# Designing an antibody Fv against a VOC domain-containing protein

The target, a VOC domain-containing protein from Pseudomonadota: MTPPMLGPVIQLGFVVPNIEAAVAHWASIGVGPFFLLDHIQFGRCHFRGQPLSIDMSVAVGQWGTVQVELIHQHCQTPSIYTTFDGSSRGGLQHMGVMTDSVADSLAHLAERGVTPVQAGETANGIRFAYVDTDERPGAHPGGMIELIERGPAIDGFFALVRQAAVDWDGREPLRKLG

The starting Fv and first template, numbered sequentially along each chain: VH: EVQLQESGPSLVKPSQTLSLTCSVTGDSMRNVQSSWIRKFPGNKLEYMGYIAFFGVTDYHPSLKSRISITRDTSKNQYYLQLNSVTTEDTATYYCARNQGEYWGQGTSVTVSS VL: DIVLTQSPATLSVTPGDSVSLSCRASQSVSSYLHWYQQKSHESPRLLIKYASESESGIPSRFSGSGSGTDFTLSINSVETEDFGMYFCQQSNQAPKTFGGGTKLEIK

Predicted structure:
């Protein structure tokens, strides 16, 4: 069996109107704790090929083998999060996968007519690209994929998030010391 | 405006531990990558390592056995500890933030008897 | 480790000249190549990030180009404050590495 080009889904990303409320919701059904990255700074961020200045926060928690990422954009600047077609309470915005190289993955996807809609690198060195599969024959809404590049910072953070969920006692559901 | 300033001893004896502090003003240290870089005599630069969100670290492989980078976000400081120094650790040490947008002024450290 | 080779080691010019500084990587670094200026007794200053993107506040006479293994920093009409050391730095793979530098000096 040939390995999949994209690898397994490891993250479900939700746009939410309030991160604290969403954390409380997930914690009430046994998912957490969550780790807050507030007001993320970027070394590079582009939306539809143009530089993007965006003020946003995320909280990341582990649900078994899959992360839950809760996303809130504080500003009104157009982005993949403000153009997301969800309900007034938000919704599932993307499926996240790890890659050894965002650049290589994007090159392979481009051969199949898939191009990034938002991409960049955070100030902590997390490299990412969002690709929308919605423009392909037979496509449907909900096909947004985030490519997340492996590396010491993101791998260490995800390991910390996974470990914190092991036998979690429900205390301190939102942790803010990023 | 973000400012970084290194502090610590200018002279350290071989086999001792070099300890430096980077003090940051003008911004929070949460959700940022805080790094140490050194410049040897002869203008060779070496990226020593960093501490990032929630205390995640990564170190240059040649230093991994004797380096520690830590931080105190309540004091807006981060620290370099380099154990078992030799004269080859004589350098100007810089703290830097993120992808190199901000650098401290540098502090000269000599390792000698 | 990815080795970055900068050439020339020294470049002597008159103010007003236009110059190009080369950085060659031992293997592809994609677009993760950055340029710094360091003047005597100063800390490094980021000029160009991601091969071609100017850092905020950098004069337009500085520009970067290239991808993969071959990169160029161009300075149109060198000014007296531009003399000093120039380093390239890659962030594609750990450990991050710097080139040996090019000294830009007055002829």
């Amino acid at each position: 069996m040939t390995p999949p080009m994209l690898g397994p889904v490891i993250q479900l990303g939700f746009v939410v109107p309030n991160i604290e409320a969403a954390v409380a919701h997930w914690a009430s059904i046994g998912v957490g704790p969550f780790f807050l990255l507030d007001h993320i700074q970027f070394g590079r961020c582009h939306f539809r090929g143009q530089p993007l200045s965006i003020d946003m926060s995320v909280a990341v928690g582990q649900w078994g083998t899959v992360q839950v990422e809760l996303i809130h954009q504080h500003c009104q600047t157009p982005s993949i999060y403000t153009t997301f077609d969800g309900s007034s309470r938000g919704g599932l915005q993307h499926m996240g996968v790890m890659t050894d190289s965002v650049a290589d993955s994007l090159a392979h996807l481009a051969e199949r007519g898939v191009t990034p809609v938002q991409a960049g690198e955070t100030a902590n060195g997390i490299r990412f690209a969002y690709v929308d599969t919605d423009e392909r024959p037979g496509a449907h809404p909900g096909g947004m994929i985030e490519l997340i590049e492996r590396g010491p910072a993101i791998d260490g953070f995800f390991a910390l998030v996974r470990q914190a969920a092991v036998d979690w006692d429900g205390r301190e559901p939102l942790r803010k010391l990023g | 405006e973000v400012q970084l300033q290194e502090s610590g001893p200018s002279l350290v004896k071989p086999s001792q531990t070099l300890s430096l502090t980077c003090s940051v003003t003008g911004d929070s240290m949460r959700n940022v990558q805080s790094s140490w870089i050194r410049k040897f005599p002869g203008n060779k630069l070496e990226y020593m390592g960093y501490i990032a969100f929630f205390g995640v670290t990564d170190y240059h492989p040649s230093l991994k056995s004797r380096i520690s980078i830590t931080r105190d976000t309540s004091k807006n400081q981060y620290y370099l500890q380099l154990n078992s120094v030799t004269t080859e650790d004589t350098a100007t040490y810089y703290c830097a933030r993120n992808q190199g947008e901000y650098w401290g002024q540098g502090t000269s450290v000599t390792v000698s008897s | 480790d990815i080795v970055l080779t900068q050439s020339p080691a020294t470049l002597s010019v008159t103010p007003g000249d236009s110059v190009s500084l080369s950085c060659r990587a031992s293997q592809s670094v994609s677009s993760y190549l950055h340029w710094y200026q360091q003047k005597s007794h100063e800390s490094p200053r980021l000029l160009i990030k991601y091969a071609s993107e100017s850092e905020s506040g950098i004069p337009s006479r500085f520009s970067g180009s290239g991808s993969g293994t071959d990169f160029t920093l161009s300075i149109n009409s060198v000014e007296t404050e531009d003399f000093g050391m120039y380093f390239c730095q890659q962030s594609n793979q750990a450990p991050k590495t710097f080139g040996g530098g090019t000294k830009l000096e007055i002829k």

All structures and changes in binding described here come from prediction, not measurement.

## Step 1: light Y50F/E53I

In CDR-L2, Y50 lies against target G43, R44 and E121, hydrogen-bonding to the last two, while E53 forms a salt bridge with R44. What happens when both become nonpolar?

A large loss is predicted, with no reliable binding pose. Removing a hydroxyl and a carboxylate probably leaves this charged patch short of partners.

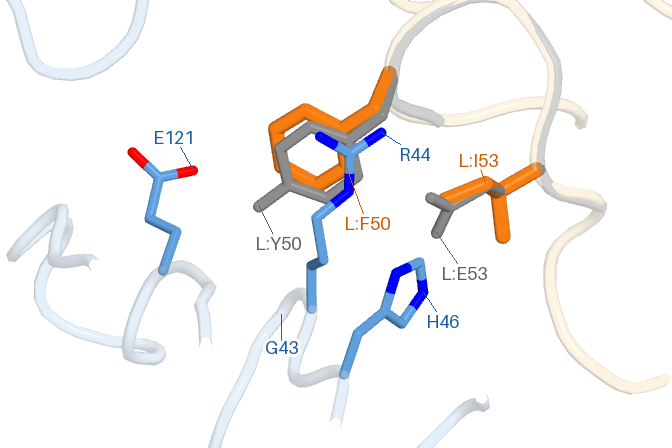
Light Y50F/E53I overlaid on the template's pose near target G43, R44, H46 and E121, with old side chains gray, new ones orange and target residues blue. Throughout, dashed lines are the polar contacts of just the one model drawn; a bond that most other predictions lack is treated as absent in the text.

## Step 2: heavy Y50I, light Y32W

Heavy Y50 (CDR-H2) touches target A153 and hydrogen-bonds to its backbone; light Y32 (CDR-L1) rests on target R127. How do these replacements fare?

They are expected to reduce affinity. W32 reaches target E121 as well as R127, but I50 makes no lasting contact. The missing tyrosine bond may outweigh the added packing.

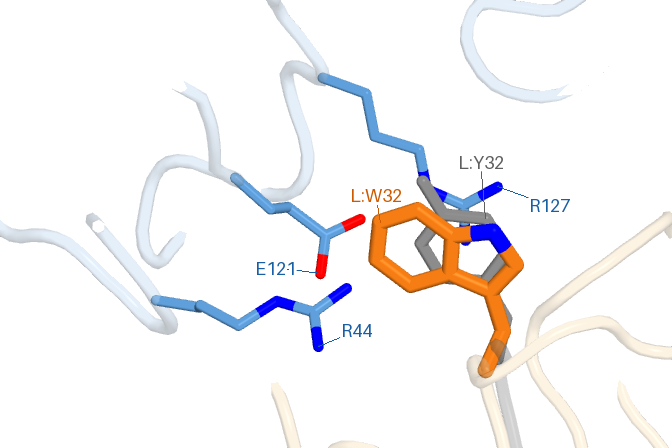
Light Y32W beside target R44, E121 and R127.

## Step 3: heavy Q99A, light Y50W

Heavy Q99 (CDR-H3) only grazes target E121, T122 and A123, whereas light Y50 hydrogen-bonds to E121. What follows from shrinking one and enlarging the other?

The pair is predicted to be very damaging. A99 has no stable contact, and W50 still covers target G43 and R44 but loses E121. The indole apparently cannot stand in for tyrosine, though Q99A may contribute.

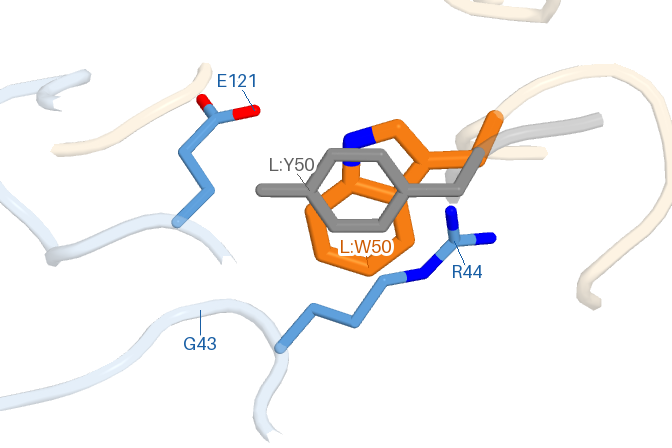
Light Y50W with target G43, R44 and E121.

## Step 4: heavy Q33W, light Y32Q

Heavy Q33 (CDR-H1) packs against and hydrogen-bonds to target loop residue N124, and light Y32 meets target R127. Can an aromatic ring move from one site to the other?

The predicted loss is large, and no dependable pose emerges. Tryptophan may crowd the loop, while glutamine offers R127 no ring.

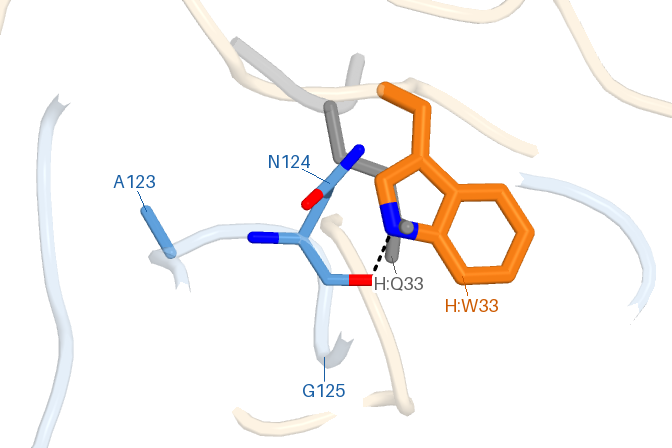
Heavy Q33W near target A123, N124 and G125.

## Step 5: heavy R30L, light Y50S

Heavy R30 (CDR-H1) pairs with target D38 and touches L177; light Y50 spans target G43, R44 and E121. What do shorter side chains do?

They are expected to reduce affinity sharply, leaving the pose uncertain. Leucine cannot form a salt bridge, and serine is probably too short to cover tyrosine's patch.

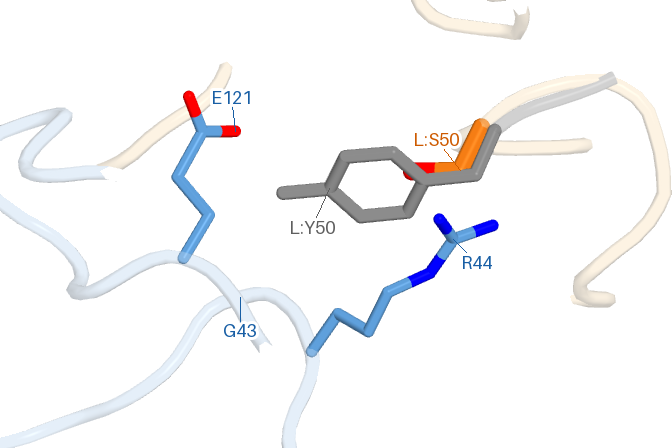
Light Y50S overlaid on the template's pose near target G43, R44 and E121.

## Step 6: heavy D58F/N98E

D58 (CDR-H2) contacts target P152 in a helix, and N98 (CDR-H3) contacts target A123. How are a ring and a new charge received?

Together they are predicted to be strongly deleterious. With no trustworthy pose, contacts cannot explain why.

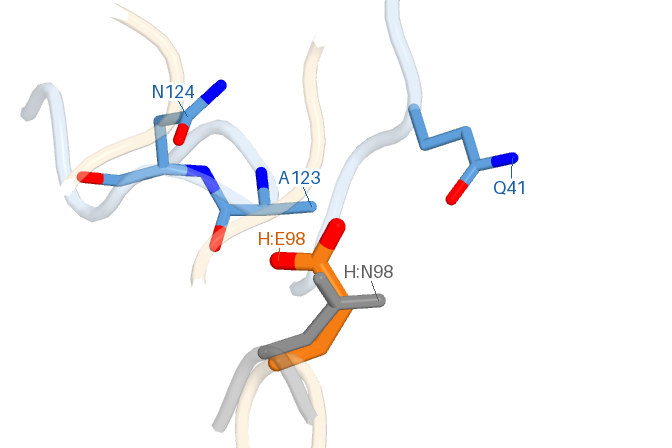
Heavy N98E overlaid on the template's pose near target Q41, A123 and N124.

## Step 7: heavy Q33H/A52L

Q33 hydrogen-bonds to target N124, which A52 (CDR-H2) just brushes. What comes of adding bulk at both positions?

A large predicted loss results, without a credible pose. Crowding around N124 is a plausible cause.

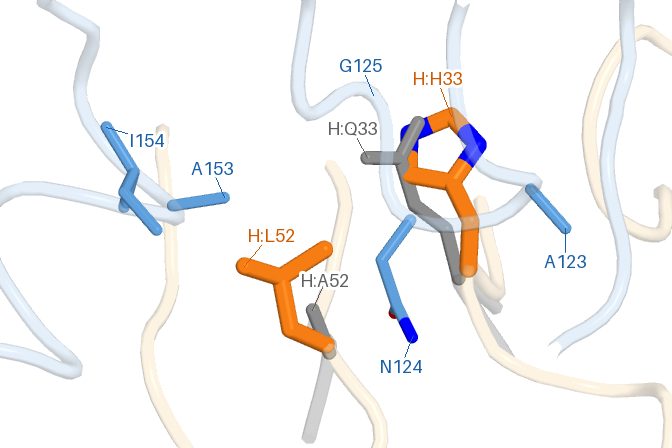
Heavy Q33H/A52L overlaid on the template's pose near target A123, N124, G125, A153 and I154.

## Step 8: heavy R30F/V56Y

R30 forms a salt bridge with target D38, while V56 (CDR-H2) fits against target helix residues A153 and G156. Do aromatics suit these sites?

The mutations are predicted to be highly damaging. F30 touches target D38 and G178 without charge pairing, Y56 shifts to target P152, and heavy D27, N31 and Y50 each lose a hydrogen bond. The rings seem to disturb the surrounding fit.

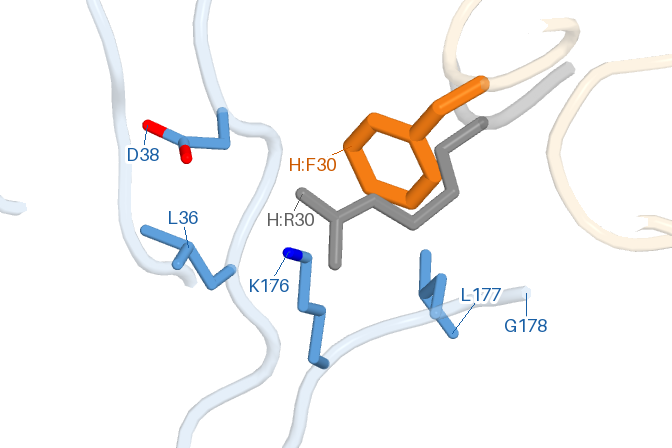
Heavy R30F with target L36, D38, K176, L177 and G178.

## Step 9: heavy Q33M, light S31D

Heavy Q33 packs and hydrogen-bonds at target N124; light S31 (CDR-L1) scarcely reaches target R44. What is the effect of methionine and aspartate here?

They are expected to enhance affinity, and the variant becomes the template. Flexible M33 keeps the packing on N124, and D31 gives R44 another salt bridge. Heavy N98 replaces heavy D27 and R97 in bonding to target Q41. The new charge pair is a likely contributor, though neither mutation is tested alone.

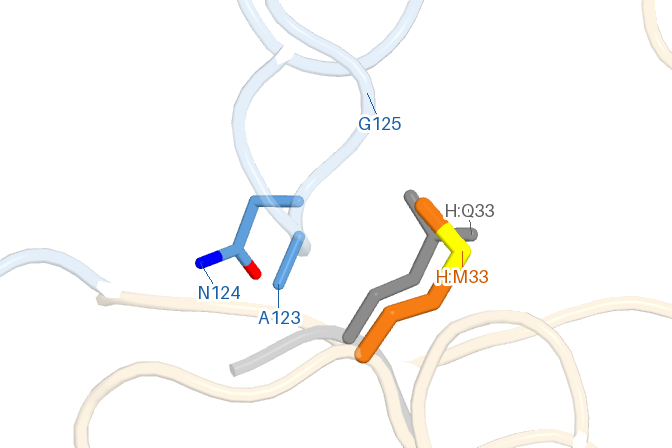
Heavy Q33M beside target A123, N124 and G125.

## Step 10: light Y32F/Y50E

Y32 lies on target R127, and Y50 touches target R44 while hydrogen-bonding to E121. How does the template respond to losing a hydroxyl and gaining an acid?

Predicted affinity falls steeply. F32 retains the R127 contact. E50 forms a salt bridge with R44 but sits close to E121, so repulsion and the missing ring probably cancel that benefit.

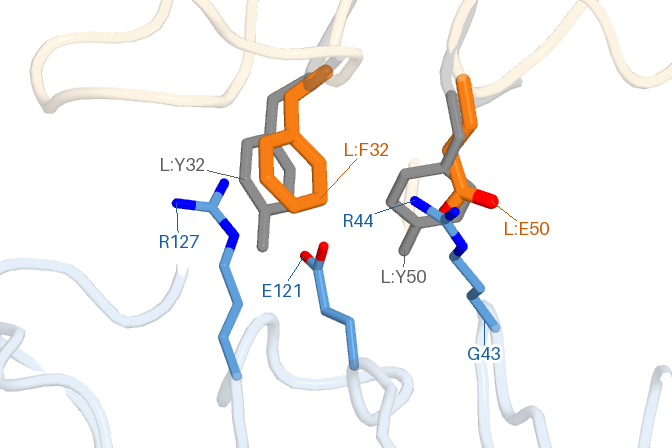
Light Y32F/Y50E with target G43, R44, E121 and R127.

## Step 11: heavy F54Y/N98G

F54 (CDR-H2) nestles among target F35, L36, L37, F157, K176 and L177. N98 hydrogen-bonds to target Q41 and touches A123. What does this pair do?

It is predicted to be neutral, so the template stays. Y54 keeps much of the packing and hydrogen-bonds to the backbone of target L36 and R175, while G98 loses Q41. Gains and losses may balance.

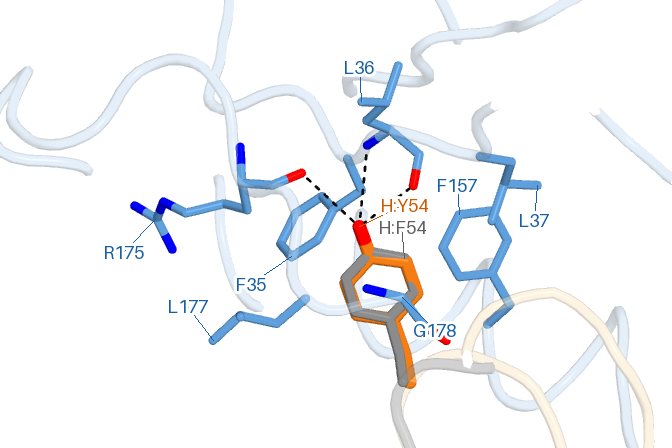
Heavy F54Y among target F35, L36, L37, F157, R175, L177 and G178.

## Step 12: heavy M29N/F53L

M29 (CDR-H1) has no consistent target contact; F53 (CDR-H2) packs against target L37, N124, I126 and F157. What changes with asparagine and leucine?

The result is a predicted gain, and both mutations enter the template. N29 hydrogen-bonds to the backbone of target D38 and H39. L53 trades target I126 for A153 and bonds to N124 through its own backbone. Heavy R30 loses its salt bridge, but the new bonds and repacking apparently more than compensate.

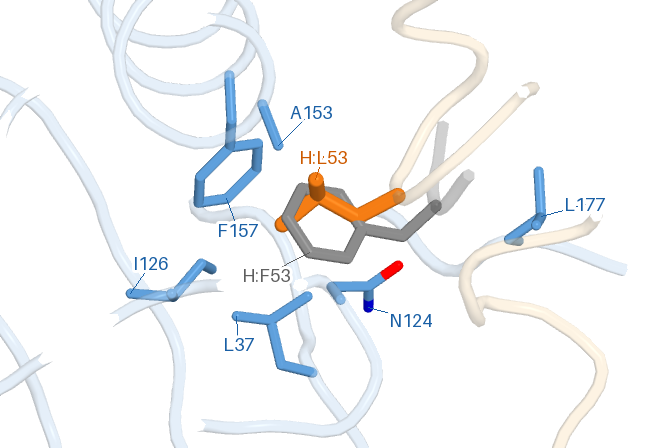
Heavy F53L among target L37, N124, I126, A153, F157 and L177.

## Step 13: heavy F54A, light Y50R

Heavy F54 fills the site around target F35 and F157, and light Y50 adjoins target R44 and E121. How do a methyl group and a positive charge compare?

They are predicted to be severely deleterious, and the pose is unresolved. Alanine probably leaves a cavity, while arginine may repel R44.

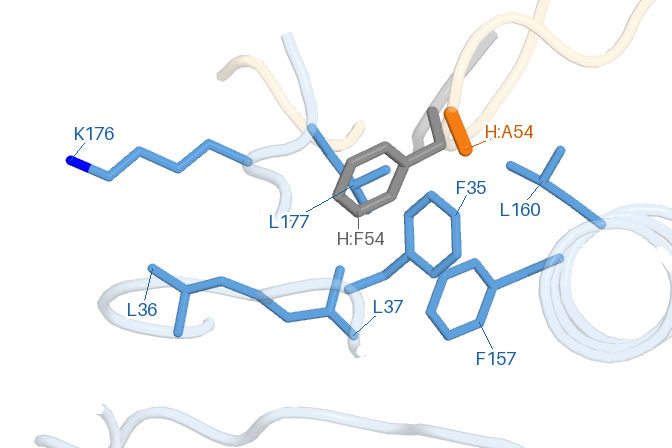
Heavy F54A with target F35, L36, L37, F157, L160, K176 and L177.

## Step 14: heavy L53Y, light Y50D

Heavy L53 contacts target L37, N124, A153 and F157; light Y50 hydrogen-bonds to target E121. Where does this combination lead?

It brings a large predicted loss. Y53 gains a hydrogen bond to target T122, but D50 pairs with target R44 while approaching the like-charged E121. The echo of step 10 suggests that acids fit poorly here.

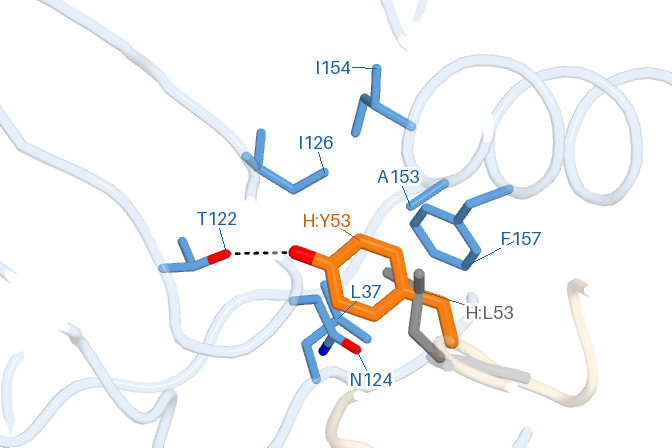
Heavy L53Y among target L37, T122, N124, I126, A153, I154 and F157.

## Step 15: heavy F54L/N98L

F54 occupies its largely hydrophobic site, and N98 hydrogen-bonds to target Q41. Can leucine serve at both?

The pair is expected to reduce affinity. L54 keeps target F35, F157 and L177 but loses L36, L37 and K176, and L98 cannot bond to Q41. Heavy N29 and Y50 also lose hydrogen bonds, suggesting a looser fit.

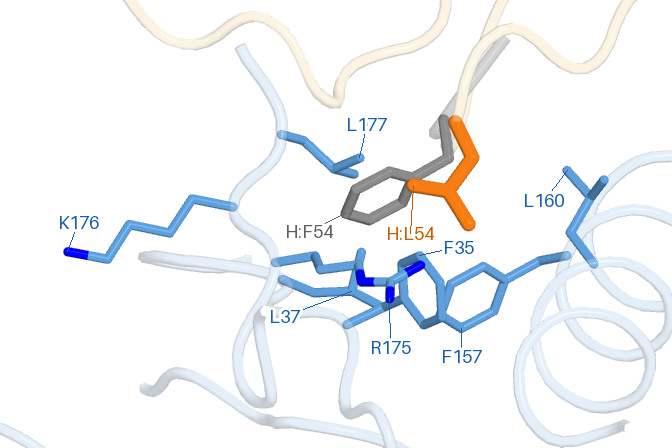
Heavy F54L with target F35, L37, F157, L160, R175, K176 and L177.

## The resulting design

The best design is the template from step 12, carrying heavy M29N/Q33M/F53L and light S31D. It has a confidently modelled interface and a large predicted gain over the start.

Its sequence: VH: EVQLQESGPSLVKPSQTLSLTCSVTGDSNRNVMSSWIRKFPGNKLEYMGYIALFGVTDYHPSLKSRISITRDTSKNQYYLQLNSVTTEDTATYYCARNQGEYWGQGTSVTVSS VL: DIVLTQSPATLSVTPGDSVSLSCRASQSVSDYLHWYQQKSHESPRLLIKYASESESGIPSRFSGSGSGTDFTLSINSVETEDFGMYFCQQSNQAPKTFGGGTKLEIK

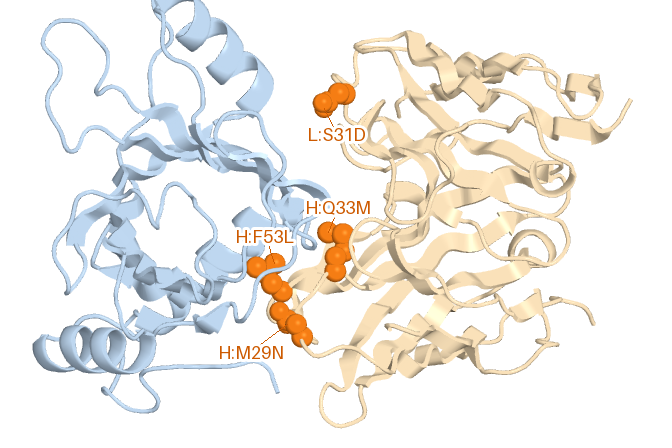
The final complex, with the target pale blue, the binder pale orange and side chains that differ from the start as orange spheres.

## What this target wants

Because the mutations come in pairs, preferences at single positions are inferences. Against the hydrophobic surface around target F35, L37 and F157, the predictions favor an aromatic at heavy 54 and leucine at heavy 53. Beside the target helix, they favor keeping heavy Y50 and the compact V56. For the target's loops, they favor asparagine at heavy 29, bonding to the D38 and H39 backbone, and a flexible methionine at heavy 33 against N124.

On the light chain, the predictions favor acids at 31 and 53 for target R44, tyrosine at 32 for R127, and tyrosine at 50 to span R44 and E121. Every variant replacing light Y50 carries a large predicted loss. They disfavor charge at that position, rings at heavy 33, and smaller side chains at heavy 54.